Side-chain choices in a minibinder for N5-carboxyaminoimidazole ribonucleotide mutase

A phenylalanine projects from a helix of bacterial N5-carboxyaminoimidazole ribonucleotide mutase, with a lysine and the edge of a strand nearby. This patch is the target of a 71-residue helical minibinder. The structures and outcomes described here come from computed models and an assessment of their interfaces, and none has been measured.

Target sequence: MSVYVVIGSKHDFSYALKCIELLDKFGIQHRLFIASAHRTPEKIDEILHLVKENHIQVLIAMAGYAAHLPGVLAARALCPVIGVPLDSSSLLGLDALFSIVQMPAGIPCACVGIGESGAKNAAILAAEILALQNSQLQERIKAYREEMKEAVIQANREIAP

Starting binder sequence: MTPTERRIIALKIEIRGIANELKAIGEASKDDPDNEEANRRIDAALELYNAVYAQLVEARADLAEERRRAQ

Co-folded model of the target and the binder:
């Protein structure tokens, strides 16, 4: 099982790492790319060729500002694209968020929250998509949810008199 | 520990080192996005990251096969 992770800027790597850490926890393989919708269109072509050649079932795309990268991938890929709006601009990610969610009818791009929490949720959503055909991954997602439940239980213990 | 298990550990350490280098270069040059030296270092480190990760994938597959043959 493999997911491609595409970031729009060389300086966004820390967001990709949050995503990659969760993908590894689920046993999902990854490949990391840097591509700009406007500055490196030939890299976009290369990524989409590899998606087809390697039967990649989910793309994760992270970009700030007027984040066109997720939408450009979504328009051409035959698999789901999960867009992660980054809070790199003075608009704190709202510009990126609207750029991802305002796709024309017929060309959807999934969108998660802004920033690091969105990067983590993109990995989880990718895992959920892949788990539709993978019962072992489904069990790993169940285990992760139990970890989150236990963390809440523990937090209540820590504030108890 | 088997030779394949040792190789996996070594590859994980290498990947962590490359990831930390990428983070450091990105942070040090975030106010100068056209820094050609930083961009070249990032490109090289990203290529290395993906290459080493591919080796880790292969090593994990080798270990799984070794365990199947040992059954």
């Amino acid at each position: 099982m493999s997911v491609y992770v595409v970031i729009g800027s060389k300086h966004d790597f820390s967001y990709a790492l949050k995503c990659i850490e969760l993908l590894d926890k689920f046993g999902i393989q990854h490949r990391l790319f840097i591509a700009s919708a406007h500055r490196t269109p030939e890299k976009i072509d290369e990524i989409l060729h590899l998606v087809k050649e390697n039967h990649i079932q989910v793309l994760i795309a992270m970009a700030g500002y007027a984040a066109h990268l997720p939408g450009v991938l979504a328009a051409r890929a035959l698999c789901p694209v999960i867009g992660v709006p980054l809070d790199s601009s003075s608009l704190l990610g709202l510009d990126a968020l609207f750029s991802i969610v305002q796709m024309p009818a017929g060309i959807p791009c999934a969108c998660v929250g802004i920033g690091e929490s969105g990067a983590k949720n993109a990995a989880i959503l990718a895992a959920e998509i892949l788990a539709l055909q993978n019962s072992q991954l489904q069990e790993r997602i169940k285990a992760y949810r139990e970890e989150m439940k236990e963390a809440v239980i523990q937090a209540n213990r820590e504030i108890a008199p | 520990m088997t030779p394949t298990e040792r190789r996996i550990i070594a590859l994980k350490i290498e990947i962590r080192g490359i990831a930390n280098e990428l983070k450091a270069i990105g942070e040090a040059s975030k106010d100068d996005p056209d820094n050609e030296e930083a961009n070249r270092r990032i490109d090289a480190a990203l290529e290395l990251y993906n290459a080493v990760y591919a080796q880790l994938v292969e090593a994990r597959a080798d270990l799984a096969e070794e365990r199947r043959r040992a059954q």

The binder's first helix lies against target Phe13 and Leu17. Its second runs from target Lys10 along the strand spanning Gln29 to Ile34. Every change is made in the binder, and each candidate is built from, and compared with, the best design so far.

The first candidate has lysine in place of Leu22, which rests against target Phe13. It ranks far worse. No reliable binding arrangement emerges, probably because a charge is costly to bury at this nonpolar spot.

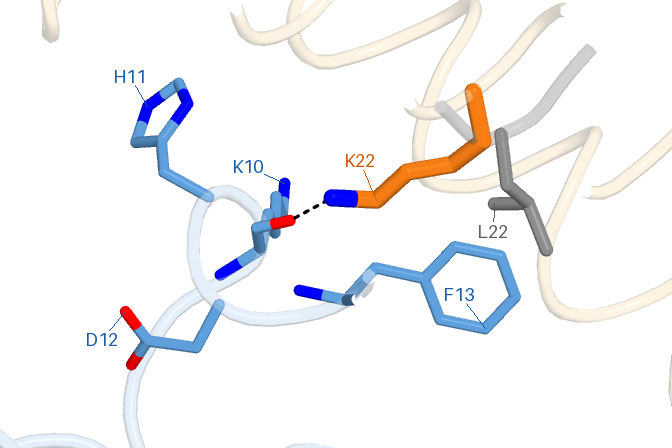
Lysine in place of Leu22 near target Lys10, His11 and Phe13, with the old side chain gray, the new one orange and target residues blue. Dashes in these pictures mark polar contacts in a single prediction; the text counts only contacts that most of the models share.

Next comes glutamine in place of Asn39, a neighbor of target Lys10. This candidate ranks worse. Glutamine only grazes the lysine, suggesting that the longer amide fits the space less well.

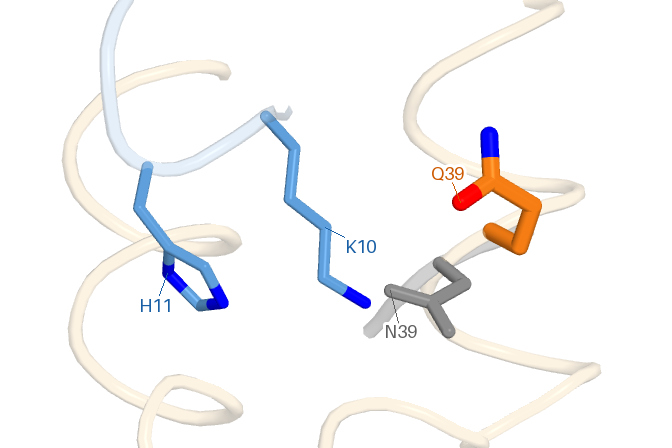
Glutamine in place of Asn39, beside target Lys10 and His11.

Arginine in place of Leu46 is paired with valine in place of Asn50. The leucine touches target Leu32 and Ile34, while the asparagine hydrogen-bonds to the backbone of Leu32. A far weaker binder is expected, and its placement is uncertain. Burying a charge, losing the backbone bond, or both could be responsible.

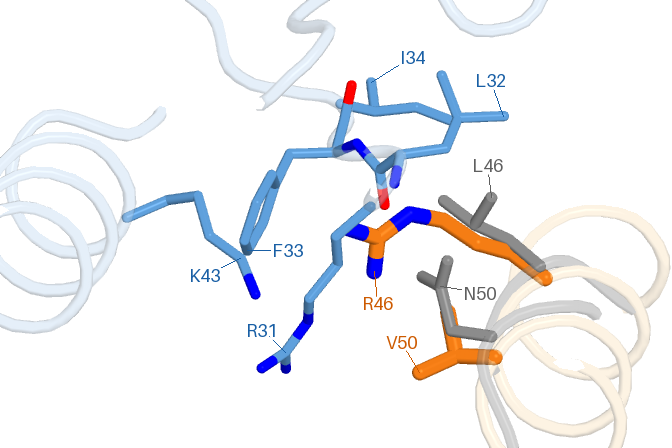
Arginine in place of Leu46 and valine in place of Asn50, overlaid on the earlier design's pose near target Arg31 to Ile34.

Another candidate puts lysine in place of Val57, which sits against target Gln29. It ranks worse. The model settles on no dependable complex, so the idea that a compact nonpolar group suits this spot is tentative.

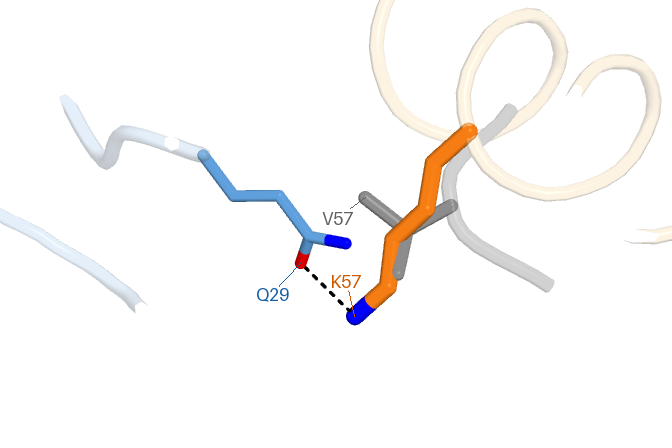
Lysine in place of Val57, next to target Gln29.

Methionine in place of Leu22 revisits the contact with target Phe13. The candidate ranks better and becomes the best design so far. Methionine keeps the contact, although binder Lys23 loosens against target Leu17. Its flexible, uncharged chain may mold to the ring more easily than branched leucine does.

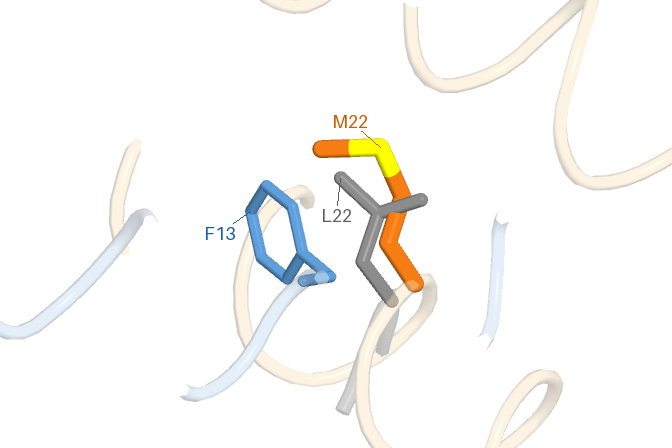
Methionine in place of Leu22, with target Phe13.

Phenylalanine then goes in place of Lys23, which now only brushes target Phe13, Ser14 and Leu17. The result ranks far worse. The ring finds no lasting contact with the target, perhaps because it is too broad and rigid for the space.

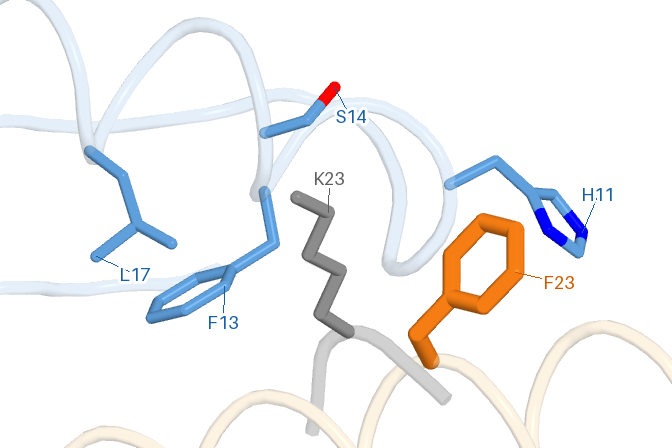
Phenylalanine in place of Lys23, near target Phe13, Ser14 and Leu17.

Alanine in place of Tyr53 comes with leucine in place of Val57. Both original residues touch target Gln29, and the tyrosine also lies against target His30 and hydrogen-bonds to its backbone. This candidate is expected to be a far weaker binder. Leu57 reaches target Gly27 and Gln29, but Ala53 scarcely meets His30, and binder Tyr49 shifts toward target Ile20. Loss of the tyrosine is a plausible cause, though the pair cannot be separated.

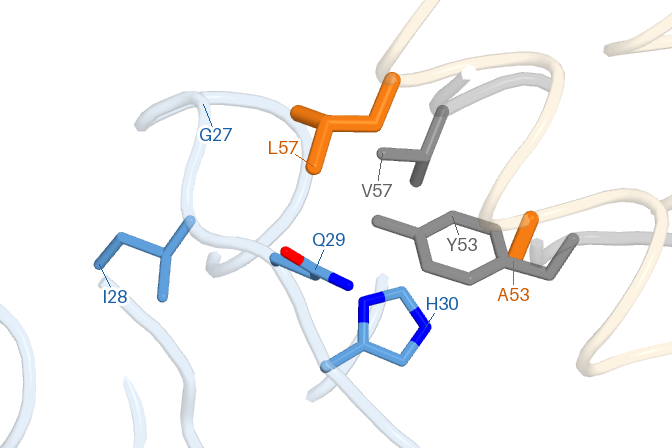
Alanine in place of Tyr53 and leucine in place of Val57, along target Gly27 to His30.

Histidine in place of Tyr53 alters the same contact with target Gln29 and His30 on its own. It ranks worse. Histidine touches both residues and hydrogen-bonds to His30, but the bond to the backbone is gone. Tyrosine's longer reach to the strand edge appears to matter.

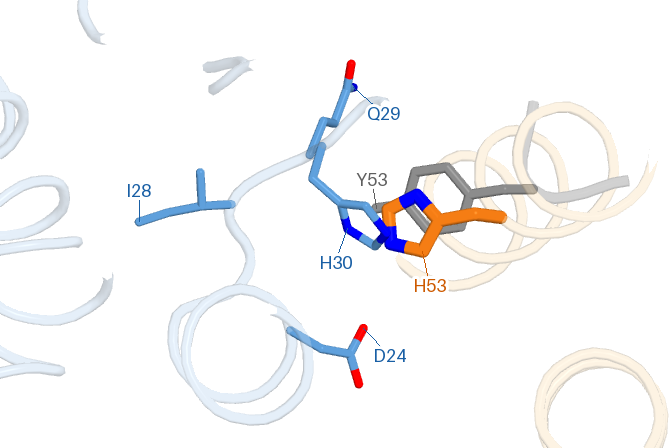
Histidine in place of Tyr53, with target Asp24, Gln29 and His30.

In the binder's loop, glutamine goes in place of Asp32, which has only a glancing contact with target Lys10. The ranking is about the same, and aspartate stays. Glutamine makes no persistent contact, as might be expected at the fringe of an interface.

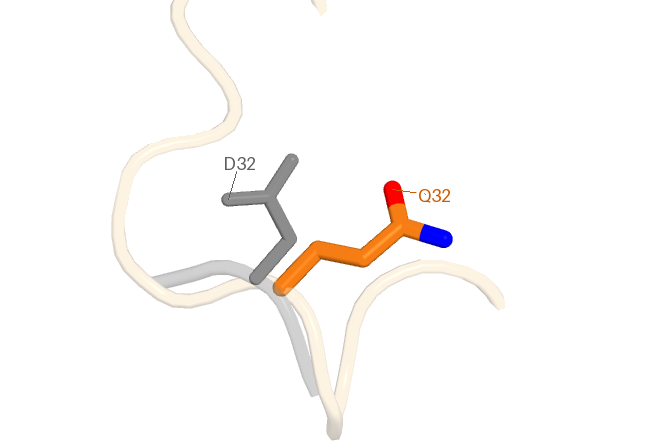
Glutamine in place of Asp32, with no target residue near enough to show.

The next change is glutamine in place of Ile42, which leans on target Lys10. This candidate ranks about level and is not kept. Glutamine retains the contact and adds a hydrogen bond to the lysine's backbone, while binder Lys23 regains target Leu17. The cost of stripping water from the amide may cancel these gains.

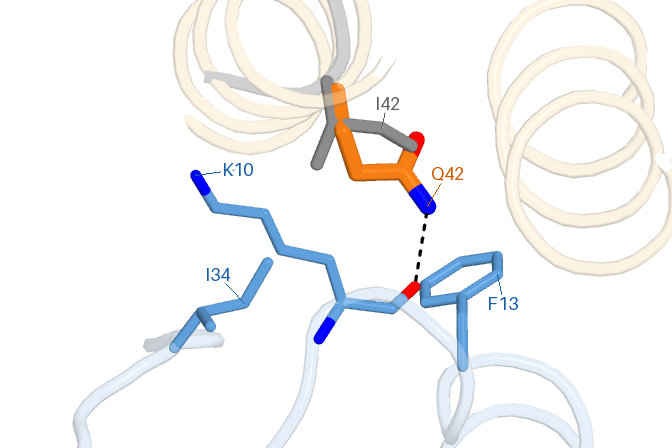
Glutamine in place of Ile42, among target Lys10, Phe13 and Ile34.

Leucine in place of Lys23 returns to the loose contact with target Phe13, Ser14 and Leu17. A stronger binder is expected, and the change is carried forward with Met22. Leucine settles against all of these residues. Since phenylalanine fails here, the benefit probably depends on size and shape as well as nonpolar character.

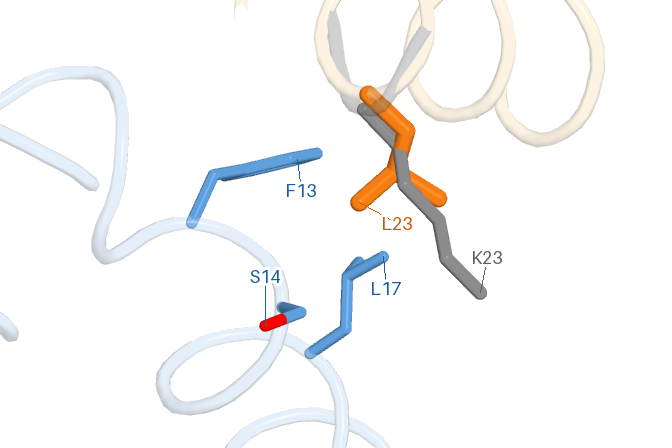
Leucine in place of Lys23, facing target Phe13, Ser14 and Leu17.

Alanine goes in place of Asp43, which forms a salt bridge with target Lys10 in the starting design but has no stable partner in the best design so far. The ranking hardly moves, and aspartate remains. Alanine also stays clear of the target, so the position seems to contribute little.

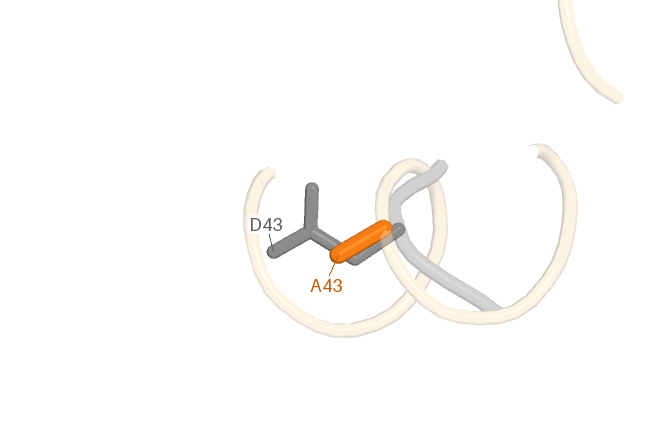
Alanine in place of Asp43, with no target residue within drawing range.

Alanine in place of Gly26 is combined with phenylalanine in place of Ile42. The glycine's backbone hydrogen-bonds to target His11, and the isoleucine touches target Lys10. The pair ranks far better, and both changes are kept. Ala26 preserves the bond and adds contact with Lys10, while Phe42 spans target Lys10, Phe13 and Ile34. Binder Asn50 also nestles against target Leu32. The ring may fill the space between the target's helix and strand, and alanine may steady the binder's helix, but neither can be credited alone.

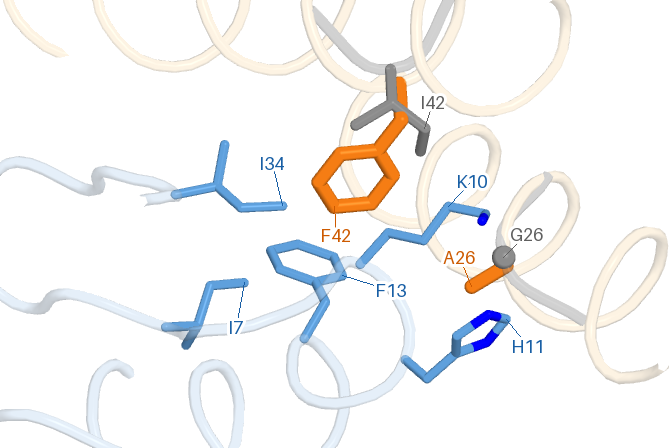
Phenylalanine in place of Ile42 and alanine in place of Gly26, with target Lys10, His11, Phe13 and Ile34.

One helical turn along, phenylalanine goes in place of Leu46, which covers target Leu32, Phe33 and Ile34. This candidate ranks far worse. The ring meets the same residues, but binder Ala26 and Pro33 lose contacts with target Lys10, and binder Asp34 loses its salt bridge to target Arg39. The added bulk may pry that end of the binder away.

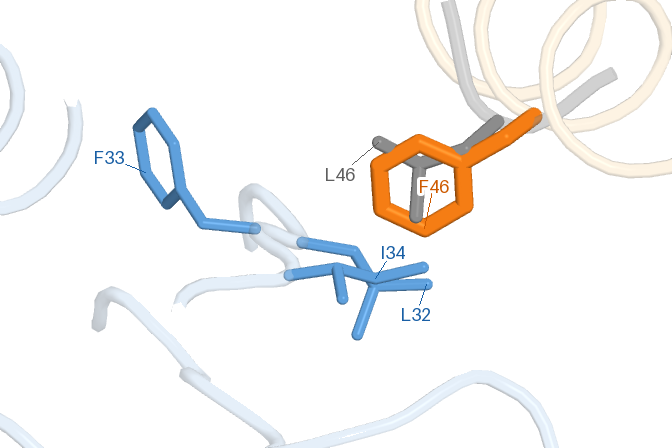
Phenylalanine in place of Leu46, beside target Leu32, Phe33 and Ile34.

Tyrosine in place of Asp34 replaces the loop's salt-bridge partner for target Arg39. Predicted binding is essentially unchanged, so aspartate is retained. Tyrosine lies against the arginine and hydrogen-bonds to it, while binder Pro33 loses its backbone bond to target Lys10. The exchange appears to be roughly even.

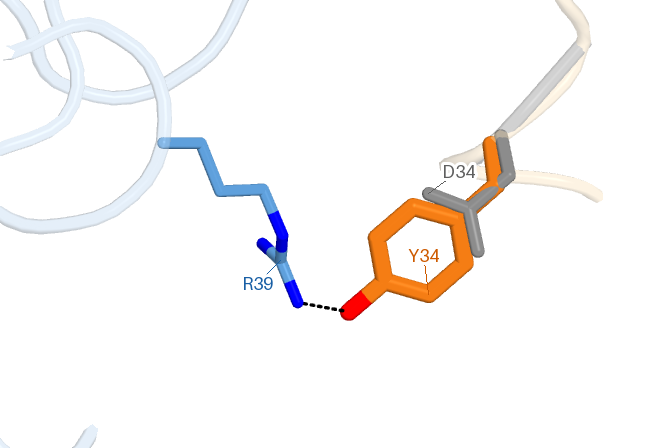
Tyrosine in place of Asp34, with target Arg39.

Serine is tried in place of Asn39, which now hydrogen-bonds to target Lys10. It ranks about the same and is set aside. Serine makes the bond too, although binder Ala26 and Asn50 lose some packing. A short polar side chain seems sufficient here.

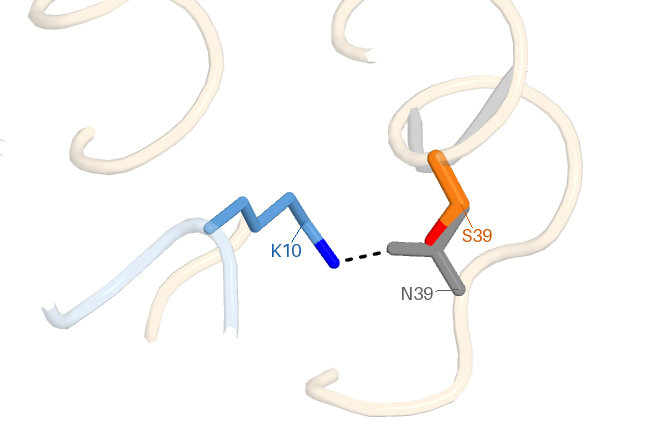
Serine in place of Asn39, near target Lys10.

Another candidate has asparagine in place of Ala26 and tryptophan in place of Tyr49. The alanine contacts target Lys10 and His11, while the tyrosine rests on target His30 and hydrogen-bonds to it. This is expected to be a weaker binder. Asn26 bonds to the backbone of Lys10, and Trp49 leaves His30 for target Phe13, Leu17, Ile20 and Leu32. Binder Pro33, Leu46 and Tyr53 all give up contacts, suggesting that one or both larger residues disturb the surrounding fit.

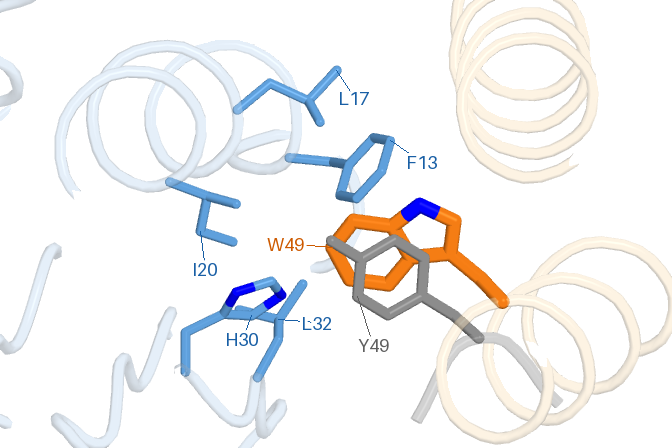
Tryptophan in place of Tyr49, among target Phe13, Leu17, Ile20, His30 and Leu32.

Threonine in place of Ser29, which skims target Lys10 and His11, accompanies methionine in place of Tyr49, the partner of target His30. The candidate ranks about level, and neither change is kept. Threonine stays peripheral, while methionine turns to target Phe13 and Ile20. Binder Tyr53 gives up its bond to the strand backbone and gains target Ile20 and Asp24. The gains and losses of this rearrangement apparently balance.

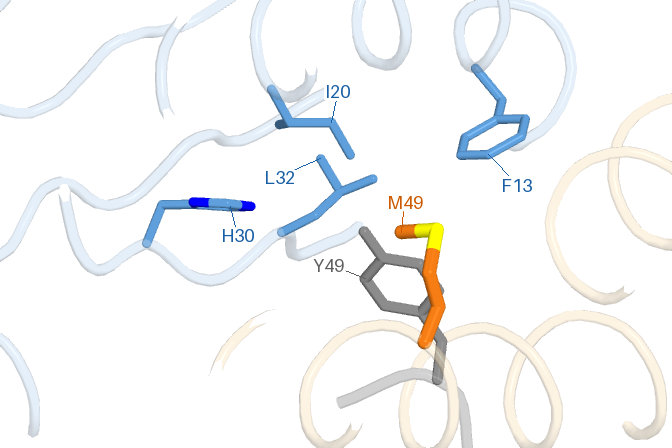
Methionine in place of Tyr49, with target Phe13, Ile20, His30 and Leu32.

Threonine in place of Ala26 is joined by tyrosine in place of Phe42. The alanine meets target Lys10 and His11, and the phenylalanine meets target Lys10, Phe13 and Ile34. Together the changes rank worse. Thr26 lacks the backbone bond to His11, Tyr42 bonds to the backbone of Lys10 but leaves Phe13, and the binder's loop loses its links to target Lys10 and Arg39. Either added hydroxyl could upset a close fit.

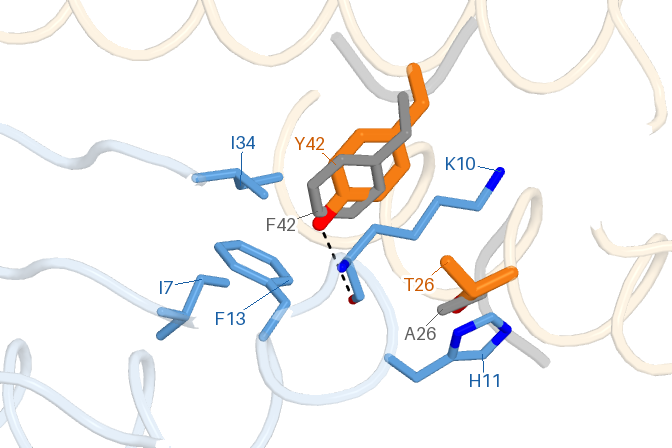
Tyrosine in place of Phe42 and threonine in place of Ala26, near target Lys10, His11, Phe13 and Ile34.

The best design overall carries Met22, Leu23, Ala26 and Phe42. It ranks far better than the start, and its interface is predicted with confidence.

Final binder sequence: MTPTERRIIALKIEIRGIANEMLAIAEASKDDPDNEEANRRFDAALELYNAVYAQLVEARADLAEERRRAQ

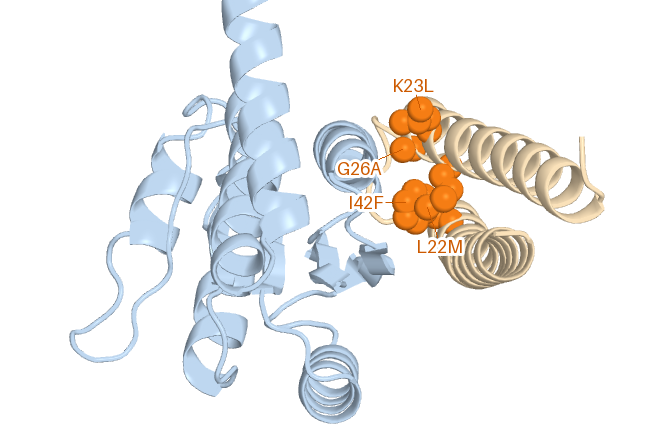
The whole final complex, with the target pale blue, the binder pale orange and the side chains that differ from the start as orange spheres.

The predictions favor a binder that surrounds target Phe13 with well-fitted nonpolar side chains. Alongside binder Ala19, that means flexible methionine at position 22 and leucine at 23. It also means phenylalanine at 42, reaching across to target Ile34, together with small alanine at 26.

Along the target's strand, the favored binder keeps leucine at 46, valine at 57, and asparagine at 50 and tyrosine at 53 for their hydrogen bonds to the backbone. Binder Tyr49 engages target His30, though a candidate with methionine there ranks similarly. Around the rim, a short polar residue at 39 meets target Lys10, and binder Asp34 and Arg60 pair with target Arg39 and Asp24, respectively. Binder positions 29, 32, 34 and 43 tolerate the changes tried.

The predictions disfavor lysine at binder position 22 or 57, phenylalanine at 23 or 46, glutamine at 39 and a shorter residue at 53. They also disfavor arginine at 46 combined with valine at 50, and the tested pairs that enlarge Ala26. An added contact appears most useful when it leaves the neighboring fit and the backbone hydrogen bonds intact.